Researcher: A phenylalanine on a target loop stands out in this site, which is otherwise rich in charged residues. The target is a Nudix hydrolase domain-containing protein from the Microgenomates group.

Its sequence is: MKMAISAGGIVIKVVEGKPHVLLIIFPDDNGLGFPKGHVKEEESYEDTALREVTEETGLKNLKVIKKLGVVTRPTVEDDGTKVEKDIHLYLMKANDYNHSEADENYDWFEIEEAINKMGFPQEAEFLKSIKSELIKV

The starting design, a 91-residue minibinder, is: MTLEELMEKHQRRMLKQRERGAEQHLVKNPDSKNMPEVVREIHEREARKFVDYLKKDHPEYLKEYKEFIKEQYKKDKLYRNAIKAALEALK

Modeller: That is target Phe120, and the binder's first helix lies against it. All the structures and outcomes here are computational predictions, untested by experiment.

Researcher: Tell me whether Gln17Arg, in that helix, improves affinity.

Modeller: Yes, predicted affinity improves. Gln17 only grazes target Glu104, whereas arginine forms a salt bridge with it and rests against target Pro27. A long, positive side chain seems to suit this acidic loop, although binder Arg20 gives up its own bridge to Glu104. This design becomes the running best.

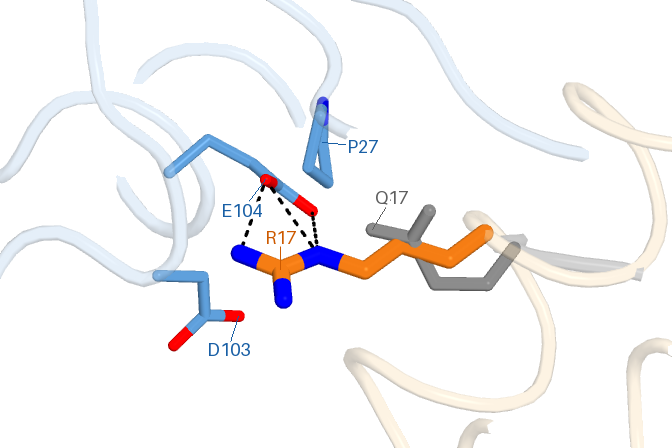
Gln17Arg near target Pro27, Asp103 and Glu104, with the old side chain gray, the new one orange and the target's residues blue. Here and below, any dashes link polar atoms that lie close in one sampled model; the text goes by what most predictions agree on, which may be fewer bonds.

Researcher: Hypothetically, would Glu23Gln on that design make binding worse or better?

Modeller: Far worse, as modelled. Glu23, in the first helix, bridges to target Arg73 and Lys85, hydrogen-bonds to Thr75, and touches Thr75 and Phe120. Glutamine keeps only the Phe120 contact. The side chains are similar in size, so the missing charge is the likely cause.

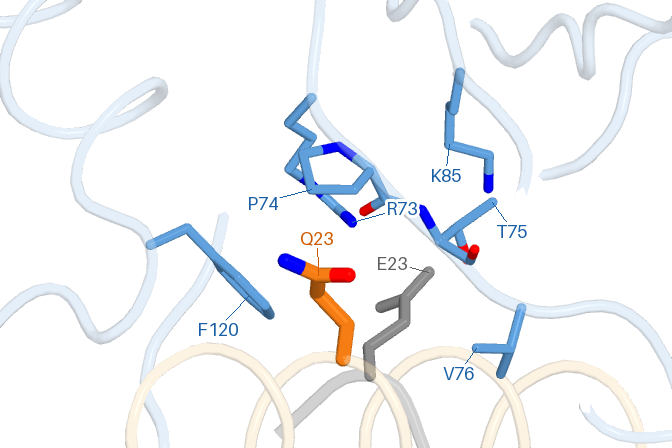
Glu23Gln with target Arg73, Thr75, Lys85 and Phe120.

Researcher: Will Glu23Tyr let the binder engage more strongly?

Modeller: No, far less strongly in the prediction. The variant has no reliable placement on the target, so its contacts cannot be read. Presumably a bulky, neutral ring cannot replace a carboxylate beside target Arg73 and Lys85. Glu23 stays.

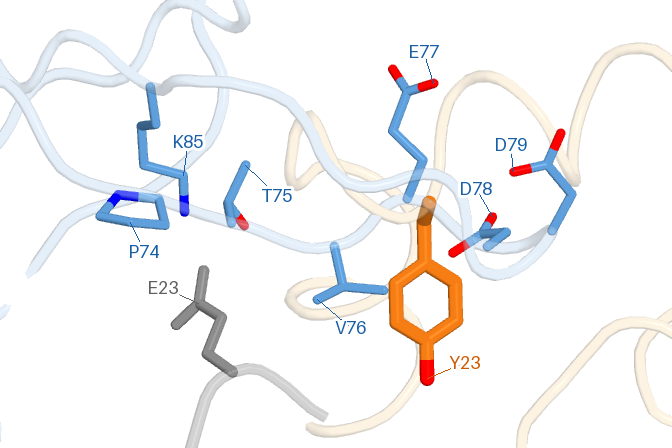
Glu23Tyr laid onto the earlier design's pose, near target Thr75, Val76 and Lys85.

Researcher: Could Arg17Met weaken the interaction?

Modeller: Yes, the model expects it to. Methionine still lies against target Pro27 but cannot form the salt bridge to Glu104, and binder Lys9 and Arg13 lose backbone hydrogen bonds to the same loop. Nonpolar contact alone appears insufficient.

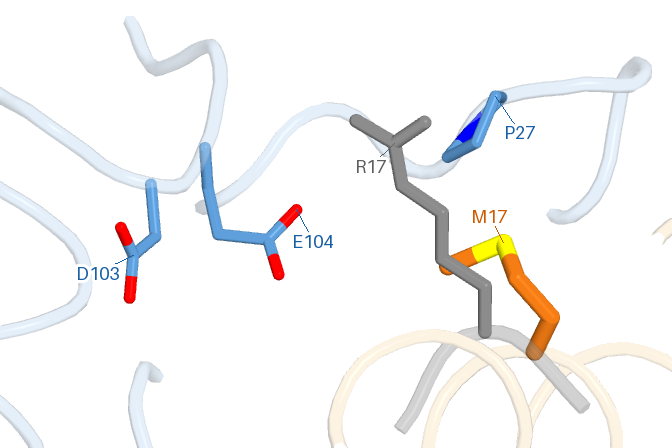
Arg17Met with target Pro27, Asp103 and Glu104.

Researcher: Does Arg17Tyr improve affinity?

Modeller: No, computed affinity drops. Tyrosine contacts target Phe26, Pro27 and Glu104, and hydrogen-bonds to Glu104 in place of the salt bridge. With methionine also falling short, I infer that positive charge matters more here than extra packing. Arg17 stays.

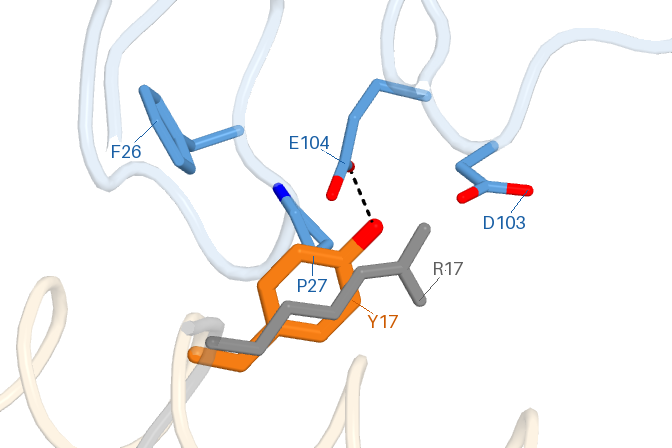
Arg17Tyr with target Phe26, Pro27 and Glu104.

Researcher: Would Lys49Asp, in the second helix, make binding worse or better?

Modeller: Worse, by prediction. Lys49 pairs with target Asp28, while aspartate finds no lasting partner. The mutation removes a salt bridge and probably leaves two acids repelling each other, so it is dropped.

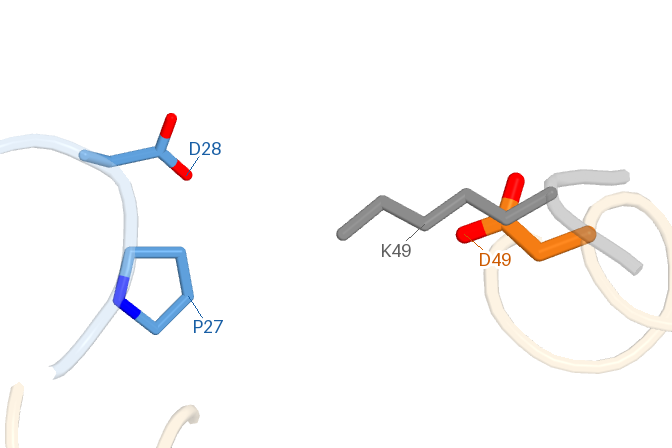
Lys49Asp near target Pro27 and Asp28.

Researcher: Will Lys28Asn, late in the first helix, let the binder engage more strongly?

Modeller: No, about as strongly in the model. Lys28 forms a salt bridge with target Asp29 and a hydrogen bond to its backbone. Asparagine holds no stable contact, so that pairing seems dispensable, perhaps because water competes for it. The running best is unchanged.

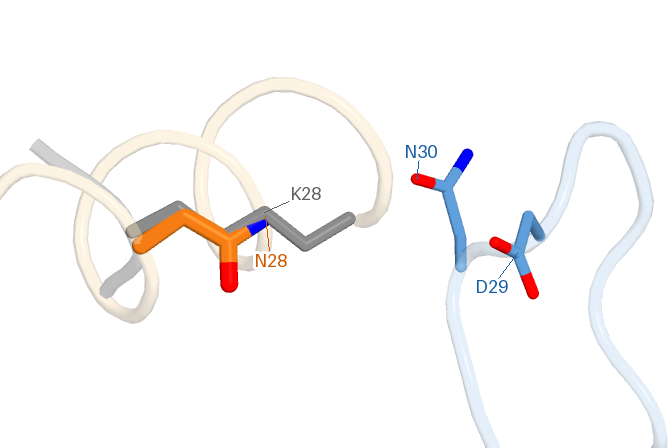
Lys28Asn near target Asp29 and Asn30.

Researcher: Could Glu19Asp, midway along the first helix, weaken the interaction?

Modeller: Yes, it is predicted to weaken it greatly. Yet aspartate keeps the salt bridge to target Lys85 and adds a hydrogen bond to His38. Elsewhere, binder Arg20 comes close to the like-charged target Lys36, and binder Lys9, Arg12 and Arg13 lose contacts with the loop around Asp103. The shorter side chain may pull the helix out of position. Glu19 is kept.

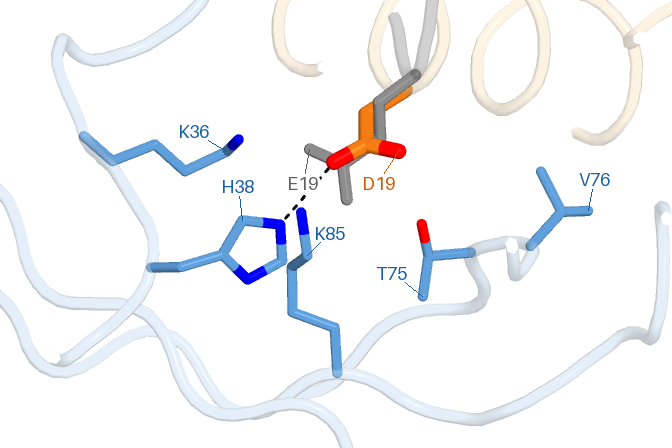
Glu19Asp with target Lys36, His38 and Lys85.

Researcher: Tell me whether Leu26Gly, further along that helix, improves affinity.

Modeller: No, predicted affinity falls sharply. Leu26 sits against target Val76 and Lys82, and with glycine the model cannot place the binder with confidence. Glycine removes that nonpolar surface and also tends to destabilize helices, and either could be responsible. Leu26 remains.

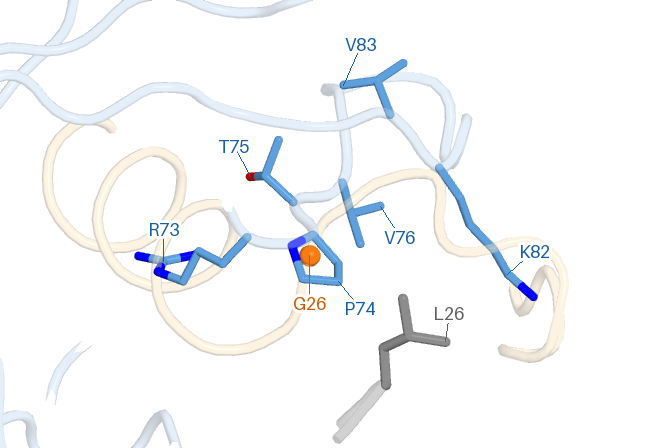
Leu26Gly laid onto the earlier design's pose, near target Val76 and Lys82.

Researcher: Hypothetically, would Arg20Gln make binding worse or better?

Modeller: Neither, as computed. From the first helix, Arg20 touches target Phe26 and Phe120 and hydrogen-bonds to the backbone of Asn30 and Leu32, but sits near the positive Arg73. Glutamine keeps both ring contacts and the Asn30 bond, losing the Leu32 bond along with the charge conflict. Those effects may cancel, and the running best keeps arginine.

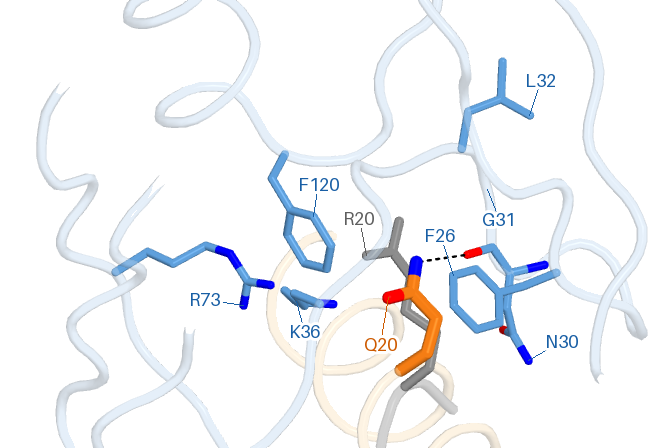
Arg20Gln with target Phe26, Asn30, Leu32, Arg73 and Phe120.

Researcher: Will Glu19Gln let the binder engage more strongly?

Modeller: No, the predicted strength is about the same. Glutamine trades the salt bridge to target Lys85 for hydrogen bonds to Lys85, Thr75 and the backbone of Val76. Set beside the aspartate result, this suggests that reach matters more than charge at position 19. The mutation is not carried forward.

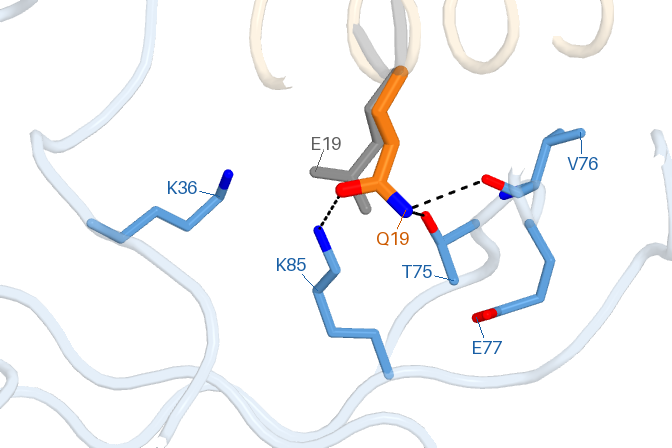
Glu19Gln with target Thr75, Val76 and Lys85.

Researcher: Could the neighbouring Arg18Gly weaken the interaction?

Modeller: Yes, the prediction is weaker binding. Arg18 lies along target Asp78 and forms a salt bridge with it, and glycine keeps neither contact. The bridge from binder Lys49 to target Asp28 goes too. Lost contacts and a looser helix could both contribute, and Arg18 stays.

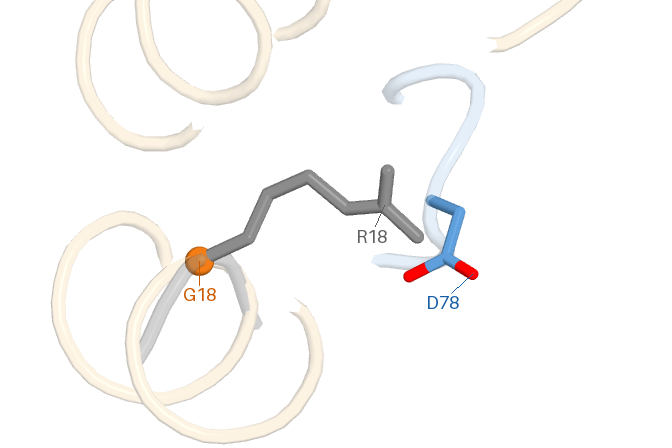
Arg18Gly near target Asp78.

Researcher: Does Met35Phe, in the second helix, improve affinity?

Modeller: No, modelled affinity drops a long way. Both side chains touch target Val76 and Gly80, so the local contacts do not explain it. Binder Arg17 leaves target Pro27 and binder Arg20 nears target Lys36, which hints that the rigid ring shifts the binder where flexible methionine fits. Met35 is retained.

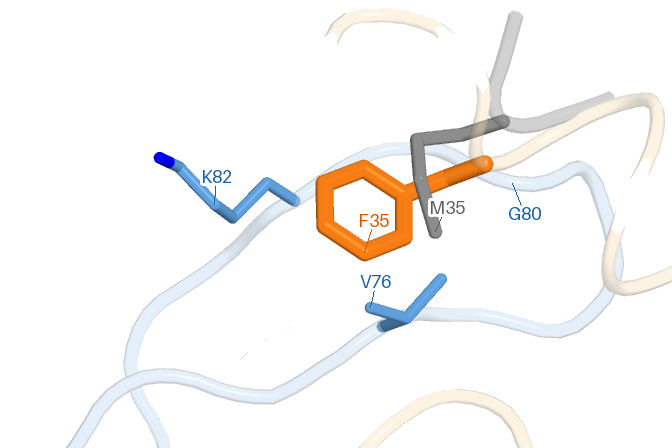
Met35Phe with target Val76, Gly80 and Lys82.

Researcher: Would Val27Glu, late in the first helix, make binding worse or better?

Modeller: Better, according to the model. Glutamate rests against target Phe120 as valine does, and binder Gln24 now touches that ring too. No new salt bridge appears, so the contacts explain little. Glutamate favors helices more than valine does, which may help. The mutation joins Gln17Arg in the running best.

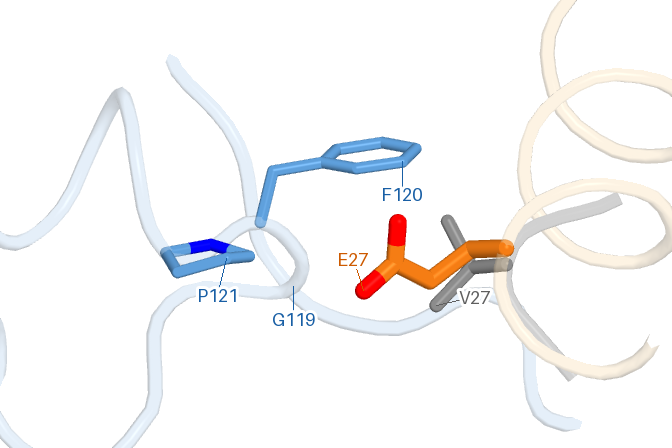
Val27Glu with target Gly119, Phe120 and Pro121.

Researcher: Will Lys49Glu let that design engage more strongly?

Modeller: No, it is expected to engage far less strongly. The bridge to target Asp28 is lost with nothing in its place, and binder Arg20 loses its bonds to the backbone of target Asn30 and Leu32. Both acids fare poorly at position 49, consistent with Asp28 preferring a positive partner. Lys49 stays.

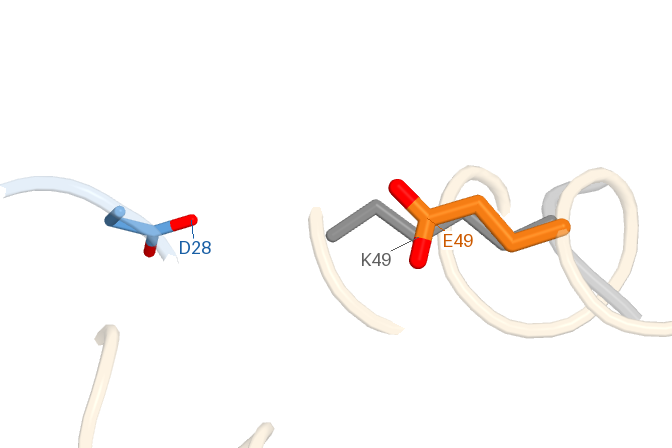
Lys49Glu near target Asp28.

Researcher: Could Met1Ile weaken the interaction?

Modeller: Unlikely, as the predicted strength stays similar. At the binder's N-terminus, either residue only brushes target Glu101, so there seems little to gain or lose. Met1 is kept.

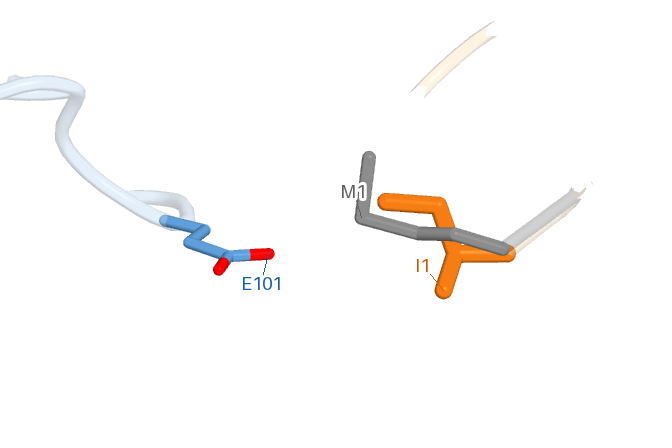
Met1Ile near target Glu101.

Researcher: Which design comes out best overall?

Modeller: The one carrying Gln17Arg/Val27Glu. It is predicted to be far better than the start, with a confidently modelled interface.

Its sequence is: MTLEELMEKHQRRMLKRRERGAEQHLEKNPDSKNMPEVVREIHEREARKFVDYLKKDHPEYLKEYKEFIKEQYKKDKLYRNAIKAALEALK

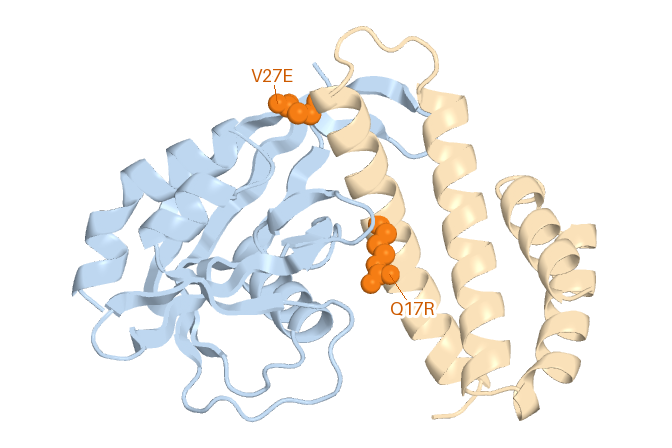
The whole final complex, with the target pale blue, the binder pale orange and the side chains that differ from the start as orange spheres.

Researcher: What does this target want from a binder?

Modeller: The predictions favor matching its charges patch by patch. Binder Glu23 supplies an acid for target Arg73 and Lys85, while binder Arg17, Arg18 and Lys49 supply positive charges for target Glu104, Asp78 and Asp28, respectively. Binder Lys9, Arg12, Arg13 and Lys16 also pair with target acids, but no step tests them.

Shape appears to count as well. Binder position 19 favors a polar side chain as long as glutamate or glutamine. Leu26 and the flexible Met35 suit target Val76, and glutamate does better than valine at position 27, beside target Phe120. Positions 1, 20 and 28 tolerate the mutations tried.

The predictions argue against neutral replacements at binder positions 17 and 23, acids at 49, the shorter aspartate at 19, phenylalanine at 35, and glycine at 18 or 26.